# Side-chain swaps in an antibody Fv against nucleoid-associated protein E6G12_08755

The starting design was an antibody Fv set against a patch of helix, strand and loop on nucleoid-associated protein E6G12_08755, from an Actinomycetes bacterium.

Target sequence: MSSFDMERLMQQAAQMQDQVQRMQDEAAQETAQSSVGGGLVKVTANGAGDVVAIEISPDAIDPDDPEALADLVLAGVNEALRSARVAVEAKAQQMLGDMGLGGLGLPGLGE

Starting Fv: VH: EVQLVESGGGLVQPGGSLRLSCAASEFTLSGKILSWVRQAPGKGLEWVSVIGGDDSTEYADSVKGRFTISRDSSKNTLYLQMNSLRAEDTAVYYCARLDPREMALYWGQGTLVTVSS VL: DIQMTQPPSPLFASVGDRVTITCRASQSVIYFLAWYQQKPGKAPKLLIYKASNLESGVPSRFSGSGSETEFTLTISSLQPDDFATYYCQQNALVPLTFGQGTKVEIK

The predicted pose of the binder on its target:
């Protein structure tokens, strides 16, 4: 095998590694937003599992019942995280298909 | 007591447009969470759209891109602009207020929309 | 989307019967569930909000229970005025989904 053939194979491997890293970075940037009660609480989460924003309408706030607000926020957070995870999985599968790696599945992205 | 009254329903051909109105009496629509819900003849209730107190909007997938919910606070009126109508859009359309403390709907009387050739 | 499932219609009952209607959510809605009554040609009417709270002006024979994914509307002693269709609805998450309805008919 010539040194040219070996170097070409090494360049292809490096290019694939770079593409996989960009895919992982891009997938982690996927966000999803949930809306509770038609906008009383809105939550945004990303593919890394972070809650990045919580918006609370004054109408969601009852000083005599703080547990009601906590429950609205809980519903919003859980849904935003679930939706972000779904969006990450869909993006990762699309990107693997574009690279010809469809069906590999990435650990941790679908959990 | 009924505080919401819908109007603007009628017969329209497929592909046509229609605007529904919902007038509020005895309360102001500004800042309220308002929804449209429809019921096809002999069928169950189907949520269509909601507008939040901040005027943010959400739509059912079946109407997204064709229907637009809006509010005119100066006229104390909620609207549903319906474009590209299909036979499947035939229903009684209800305007409703979502009470944020009860997390429940208070309904208007309904207006019939028929989409037929 | 959260699917809400009710028993098939019709549900046959006699005046005086204890009537129980169940509603199942495909994922937790905590207690953000409402029950509505609808009679032919009329708009739905709120009966129960937040799973178990009786709306003002609704007869005390109506009650609601449950949380998370399983909910029940109970009519302790069915009256002639109670023959109607009953819908559950989750109001936690958009889209705000309804059960398909359960019609209570005279036996």
């Amino acid at each position: 095998m010539s040194s040219f053939d070996m170097e070409r194979l090494m360049q292809q491997a490096a290019q694939m590694q770079d593409q996989v890293q960009r895919m992982q970075d891009e997938a982690a940037q996927e966000t999803a937003q949930s809306s509770v009660g038609g906008g009383l609480v809105k939550v945004t989460a990303n593919g890394a599992g972070d809650v990045v924003a919580i918006e609370i309408s004054p109408d969601a706030i009852d000083p005599d019942d703080p547990e009601a607000l906590a429950d609205l926020v809980l519903a919003g957070v859980n849904e935003a995280l679930r939706s972000a995870r779904v969006a990450v999985e869909a993006k990762a599968q699309q990107m693997l298909g574009d690279m010809g790696l469809g069906g590999l599945g990435l650990p941790g992205l679908g959990e | 007591e009924v505080q919401l009254v819908e109007s603007g329903g009628g017969l329209v051909q497929p592909g046509g447009s229609l605007r529904l109105s919902c007038a509020a009496s005895e309360f102001t629509l500004s800042g309220k969470i308002l929804s449209w819900v429809r019921q096809a003849p002999g069928k169950g209730l189907e949520w269509v759209s909601v507008i939040g107190g901040d005027d943010s909007t959400e739509y059912a997938d079946s109407v997204k891109g064709r229907f637009t919910i809006s509010r005119d606070s100066s006229k104390n009126t909620l609207y549903l602009q319906m474009n590209s109508l299909r036979a499947e859009d035939t229903a009684v359309y209800y305007c409703a207020r979502l009470d944020p403390r009860e997390m429940a709907l208070y309904w208007g009387q309904g207006t019939l929309v028929t989409v037929s050739s | 989307d959260i699917q809400m499932t009710q028993p098939p219609s019709p549900l046959f009952a006699s005046v005086g019967d204890r009537v129980t209607i169940t509603c199942r959510a495909s994922q937790s809605v905590i207690y953000f569930l409402a029950w509505y009554q609808q009679k032919p040609g009329k708009a739905p009417k709120l009966l129960i909000y937040k799973a178990s709270n009786l709306e003002s002006g609704v007869p005390s024979r109506f009650s609601g229970s449950g949380s998370e994914t399983e909910f029940t509307l109970t009519i302790s002693s069915l009256q002639p005025d109670d023959f109607a269709t009953y819908y559950c609805q989750q109001n936690a998450l958009v889209p705000l989904t309804f059960g398909q309805g359960t019609k209570v008919e005279i036996k």

Numbering is sequential along each chain. The heavy-chain loops sat over target Gly37, Gly38, Leu40, Lys42, Asp62 and Leu72. The light-chain loops lay along the target helix from Asp71 to Glu79 and made backbone hydrogen bonds with target Ser35 and Gly37.

All structures and effects here were computed, not measured. Each step was compared with the baseline, the best design up to that point.

## Step 1: heavy-chain P100K, light-chain F32V

Heavy-chain Pro100 had rested on target Leu40, and light-chain Phe32 on target Asp71 and Leu72. What these swaps did to predicted binding was weaken it sharply. No reliable pose emerged, so losing proline's rigidity or the aromatic ring were only possible explanations.

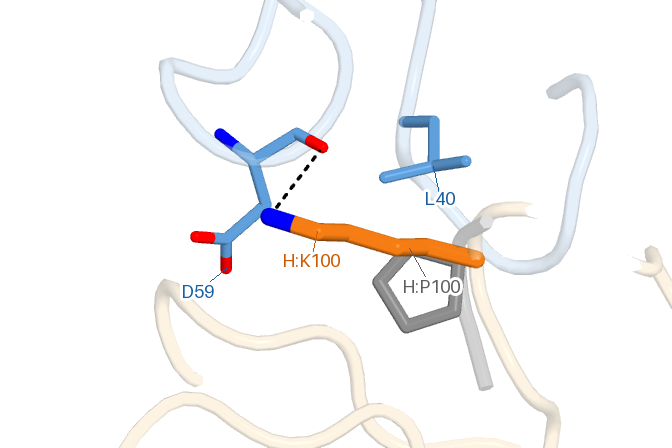
Heavy-chain P100K near target Leu40 and Asp59, with the old side chain gray, the new one orange and target residues blue. Only one of the repeated predictions is pictured each time, with dashes for its possible hydrogen bonds; the text goes by what most predictions agree on, which may be fewer bonds.

## Step 2: light-chain Y31K and F32K

Tyr31 had hydrogen-bonded to target Asp71, beside Phe32. The computed binding call was a loss. The Fv sat differently, and neither lysine kept a consistent contact. Even facing an aspartate, positive charge apparently could not replace the rings' packing.

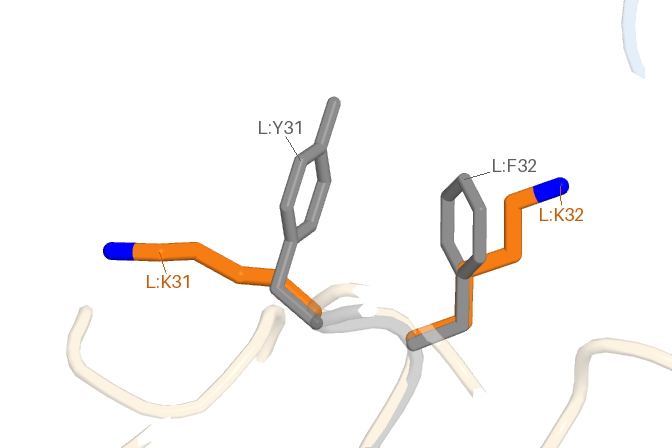
Light-chain Y31K and F32K, with the old binder overlaid and no target residue close enough to draw.

## Step 3: light-chain I30L and F32Y

Ile30 had touched target Leu74 and Ala75, and Phe32 target Asp71 and Leu72. Predicted affinity afterward stood far below the baseline. With no dependable pose, it was unclear why such conservative swaps cost so much.

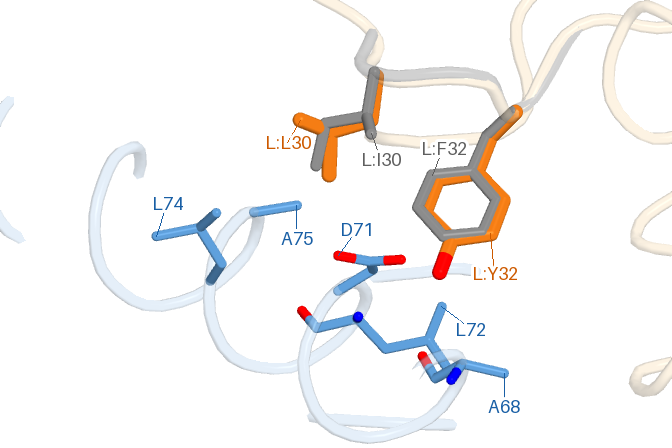
Light-chain I30L and F32Y overlaid on the baseline pose, with target Asp71, Leu72, Leu74 and Ala75.

## Step 4: heavy-chain I33M and M103L

Ile33 had leaned on target Leu40, and Met103 on target Leu72. Here's what the pair did: it raised modelled affinity, and became the baseline.

Met33 reached both target Gly38 and Leu40, while Leu103 moved to target Gly37. Heavy-chain Glu58 gained a hydrogen bond to target Ser35 and a salt bridge to target Lys42, which heavy-chain Asp54 released. Flexible methionine may have fitted the glycine-rich loop better, though neither swap was tested alone.

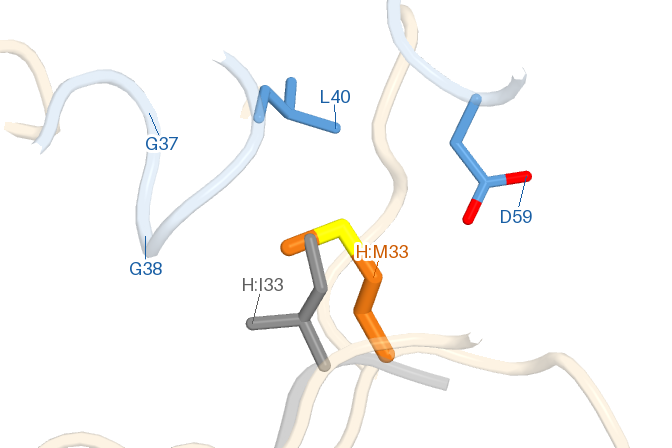
Heavy-chain I33M with target Gly37, Gly38, Leu40 and Asp59.

## Step 5: heavy-chain R101K, light-chain F32N

Heavy-chain Arg101 had formed a salt bridge with target Asp62, and light-chain Phe32 had covered target Asp71 and Leu72. For this variant, predicted affinity declined steeply, and the pose was uncertain. Lysine kept the charge but lacked arginine's broad hydrogen-bonding head, and asparagine offered little nonpolar surface. Either could have mattered.

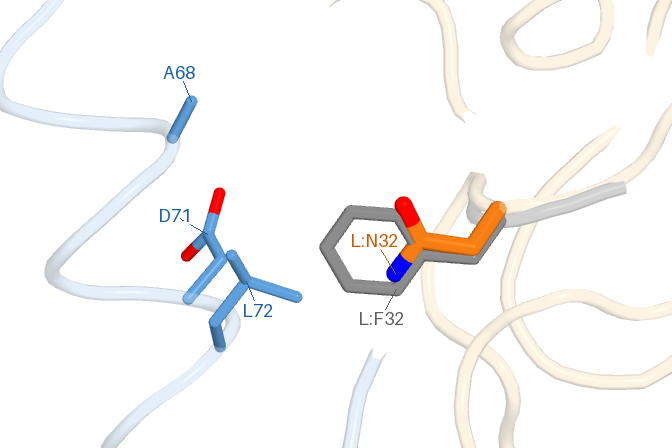
Light-chain F32N overlaid on the baseline pose, with target Ala68, Asp71 and Leu72.

## Step 6: heavy-chain R101N, light-chain A92W

Heavy-chain Arg101 had paired with target Asp62, and the backbone of light-chain Ala92 with target Gly37. Taken together, the swaps appeared to strongly disfavor modelled binding. No convincing pose was found. Asparagine removed the charge, and tryptophan may have been too bulky.

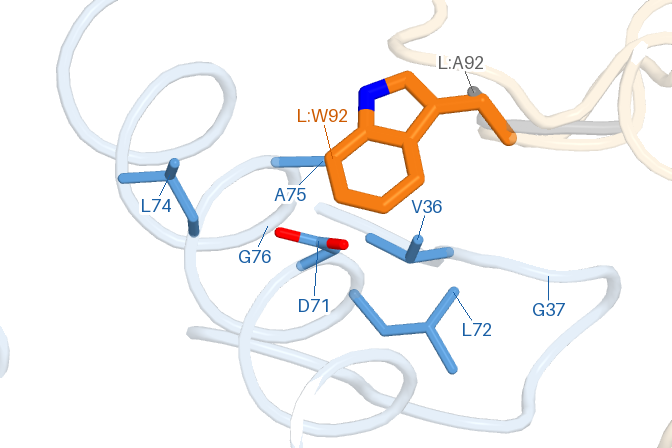
Light-chain A92W overlaid on the baseline pose, near target Val36, Gly37, Leu72 and Ala75.

## Step 7: light-chain K50H and N91A

Lys50 had only grazed target Asp65 and Ala68, and Asn91 target Gly37. The swaps left predicted binding about as it was, and were not kept. His50 made no lasting contact. Ala91 gained a backbone hydrogen bond to target Gly37, perhaps offset by lost packing on target Gly38.

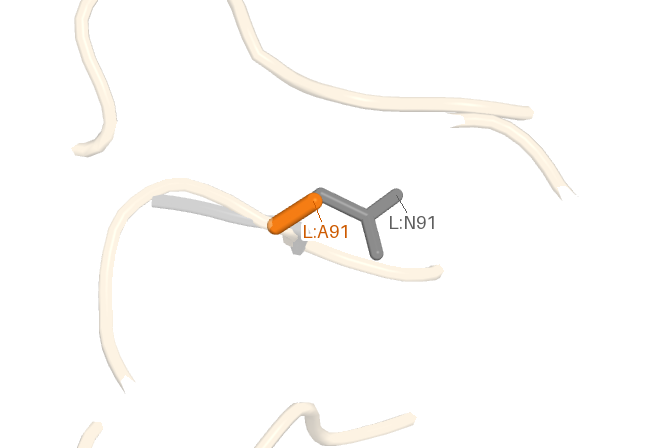
Light-chain N91A, with no target residue close enough to draw.

## Step 8: light-chain N91T and V94T

Asn91 had skimmed target Gly37. Val94 had made a backbone hydrogen bond to target Ser35 and packed against Ser35 and Gly38. The computed binding call was a gain, so both swaps carried forward.

Thr91 bonded backbone to backbone with target Gly37, and Thr94 kept the Ser35 bond without the packing. Heavy-chain Glu58 lost its salt bridge. Small polar side chains might have suited this exposed backbone, but the contacts did not clearly explain the gain.

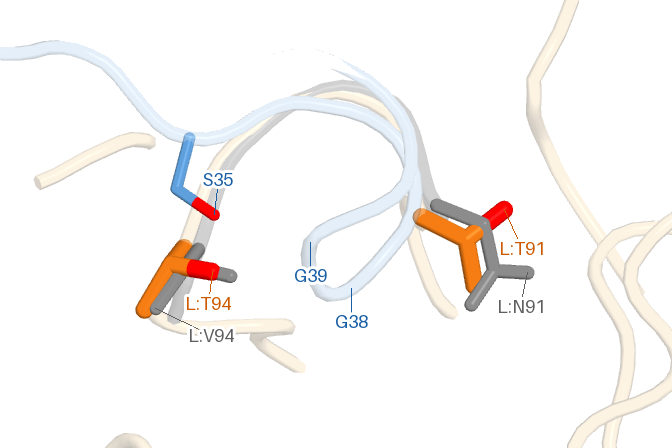
Light-chain N91T and V94T with target Ser35, Gly38 and Gly39.

## Step 9: heavy-chain L103Y, light-chain A92L

Heavy-chain Leu103 had by then touched target Gly37 and Leu40, and light-chain Ala92 had held its backbone bond to Gly37. Predicted affinity stood above the baseline, and this variant replaced it.

Tyr103 rested on target Leu40. Leu92 kept the backbone bond and reached target Ala75. Light-chain Lys50 gained a salt bridge to target Asp65 and light-chain Leu93 reached target Val36, while light-chain Gln27 and Thr91 lost their hydrogen bonds. Fuller nonpolar packing plausibly outweighed those losses.

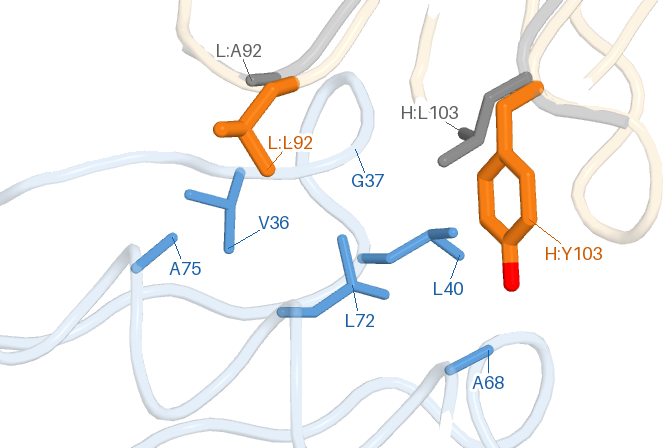
Heavy-chain L103Y and light-chain A92L with target Gly37, Leu40, Leu72 and Ala75.

## Step 10: light-chain T91N and L92A

These swaps restored the starting residues where Thr91 had brushed target Gly37 and Gly38, and Leu92 had packed on target Ala75. They lowered modelled affinity. Asn91 added hydrogen bonds to both glycines, but Ala92 no longer reached Ala75, hinting that packing was worth more here.

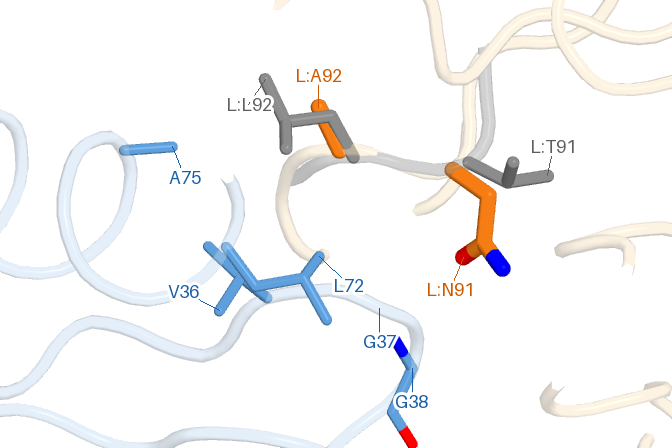
Light-chain T91N and L92A with target Gly37, Gly38 and Ala75.

## Step 11: light-chain Y31F and L93F

Tyr31 had hydrogen-bonded to target Asp71, and Leu93 had lain against target Val36 and Glu79. For this variant, predicted affinity declined. Phe31, lacking the hydroxyl, touched target Ala68 instead. Phe93 kept leucine's partners and added target Ala75, making the lost hydrogen bond the likelier cause.

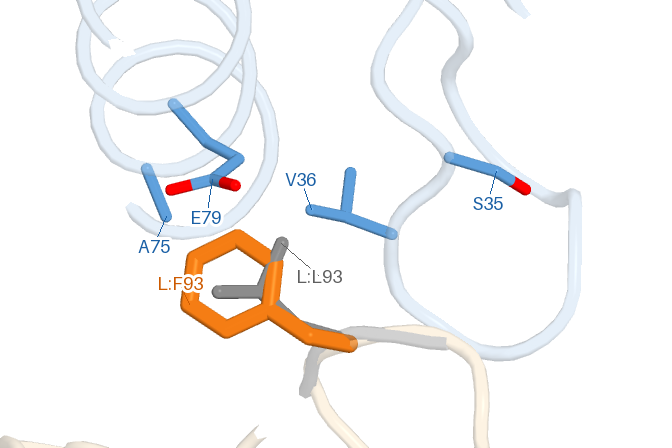
Light-chain L93F with target Val36, Ala75 and Glu79.

## Step 12: heavy-chain P100A, light-chain Y31F

Heavy-chain Pro100 had spanned target Leu40 and Asp59, and light-chain Tyr31 had held target Asp71. Together, the swaps appeared to disfavor computed binding. Ala100 kept only Leu40, and Phe31 found no stable partner. The missing hydroxyl was again suspect, as was a looser heavy-chain loop.

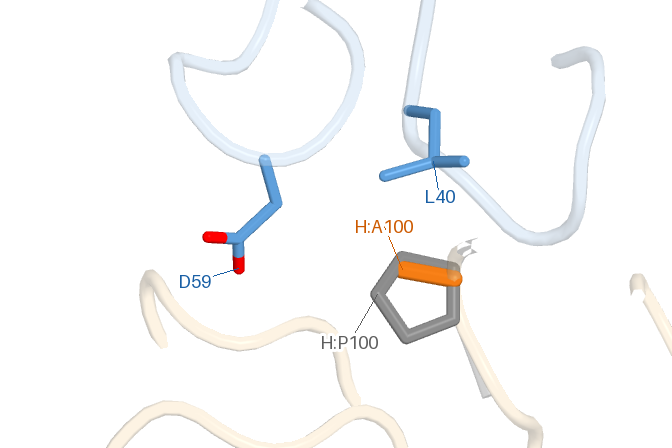
Heavy-chain P100A with target Leu40 and Asp59.

## Step 13: heavy-chain R101N, light-chain L93N

Heavy-chain Arg101 had bonded to target Asp62 and the backbone of target Asp59 and Ile61. Light-chain Leu93 had contacted target Val36 and Glu79. The swaps greatly weakened predicted binding.

The pose shifted, leaving Asn101 faintly touching target Ala14, Gln17 and Asp18, and Asn93 grazing target Met6. Removing a charged anchor and a nonpolar one together probably dislodged the Fv.

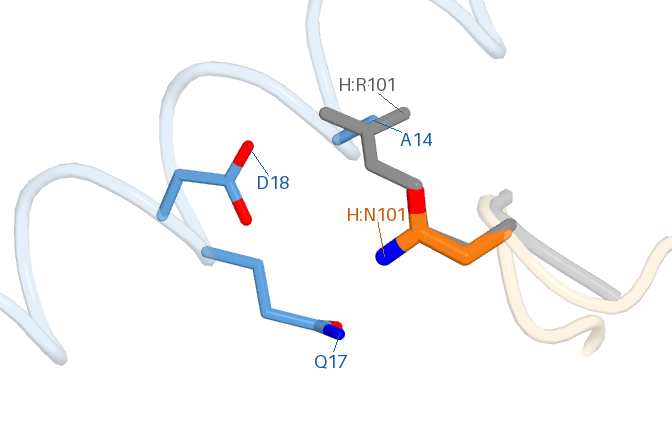
Heavy-chain R101N with the old binder overlaid, near target Ala14, Gln17 and Asp18.

## Step 14: heavy-chain Y103F, light-chain L93I

Heavy-chain Tyr103 had sat on target Leu40, and light-chain Leu93 on target Val36 and Glu79. The computed binding call was essentially no change, so the baseline stayed. Phe103 added target Leu72, while Ile93 kept only Glu79. Similar nonpolar shapes seemed tolerated, although opposing effects could have cancelled.

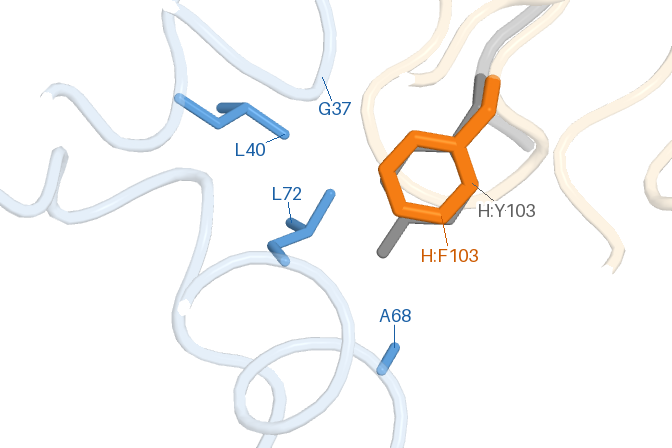
Heavy-chain Y103F with target Gly37, Leu40, Ala68 and Leu72.

## Step 15: heavy-chain E58K, light-chain Y31F

Heavy-chain Glu58 had hydrogen-bonded to target Ser35, and light-chain Tyr31 to target Asp71. Predicted affinity stood far below the baseline. Lys58 scarcely reached target Gln33 and Ser35, and Phe31 settled on target Ala68. Both hydrogen bonds were gone, and a positive charge near target Lys42 may have added to the cost.

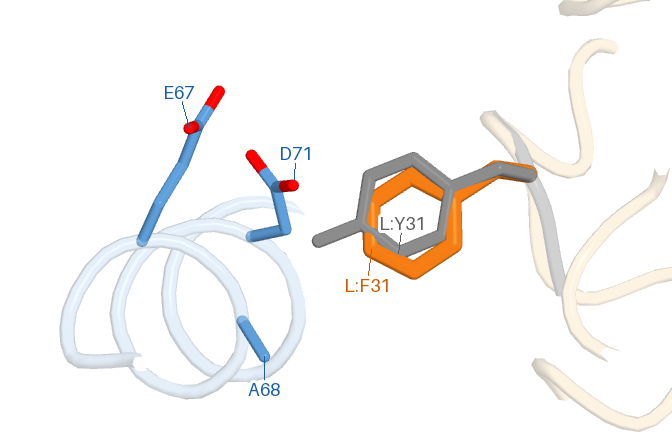
Light-chain Y31F with target Glu67, Ala68 and Asp71.

## Step 16: heavy-chain P100A, light-chain L93T

Heavy-chain Pro100 had touched target Leu40 and Asp59, and light-chain Leu93 target Val36 and Glu79. The pair lowered modelled affinity substantially. Ala100 again kept only Leu40. Thr93 traded its packing for a hydrogen bond to the backbone of target Ser35, and light-chain Thr94 lost its own bond there. A small polar residue at 93 probably supported this loop poorly.

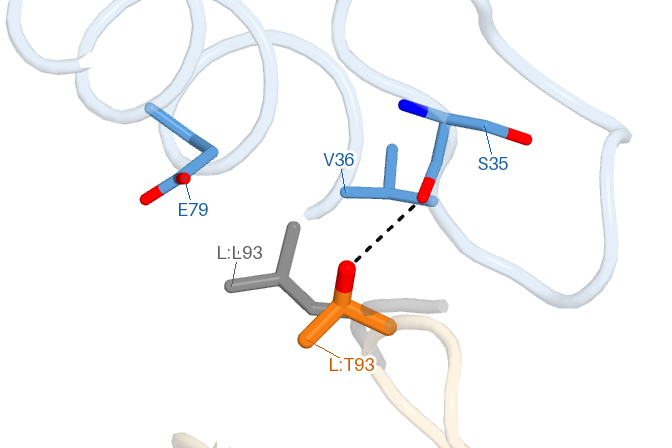
Light-chain L93T with target Ser35, Val36 and Glu79.

## The best design

The step 9 variant finished best, carrying heavy-chain I33M and M103Y with light-chain N91T, A92L and V94T. It was predicted to bind far better than the start, with moderate confidence in its interface.

Final Fv: VH: EVQLVESGGGLVQPGGSLRLSCAASEFTLSGKMLSWVRQAPGKGLEWVSVIGGDDSTEYADSVKGRFTISRDSSKNTLYLQMNSLRAEDTAVYYCARLDPREYALYWGQGTLVTVSS VL: DIQMTQPPSPLFASVGDRVTITCRASQSVIYFLAWYQQKPGKAPKLLIYKASNLESGVPSRFSGSGSETEFTLTISSLQPDDFATYYCQQTLLTPLTFGQGTKVEIK

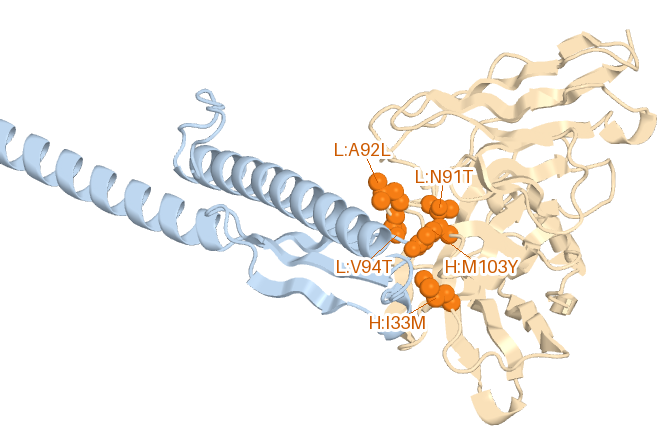
The final complex, target pale blue and binder pale orange, with side chains that differ from the start as orange spheres.

## What this target wanted

Every swap came paired, so preferences at single positions remained inferences.

On the heavy chain, the predictions favored nonpolar cover for target Leu40 from Met33, Pro100 and tyrosine or phenylalanine at 103. They also favored Arg101 against target Asp62 and the nearby backbone, and Glu58 beside target Ser35.

On the light chain, they favored Tyr31 with its hydroxyl on target Asp71, Phe32 over target Leu72, Leu92 reaching target Ala75, and leucine or isoleucine at 93. Threonines at 91 and 94 did well together, with the backbone at 92 and 94 bonding to target Gly37 and Ser35.

The changes to avoid, according to the predictions, were replacing heavy-chain Pro100 or Arg101, reversing the charge at heavy-chain 58, replacing light-chain Tyr31 or Phe32 even conservatively, and putting tryptophan at light-chain 92 or a small polar residue at light-chain 93.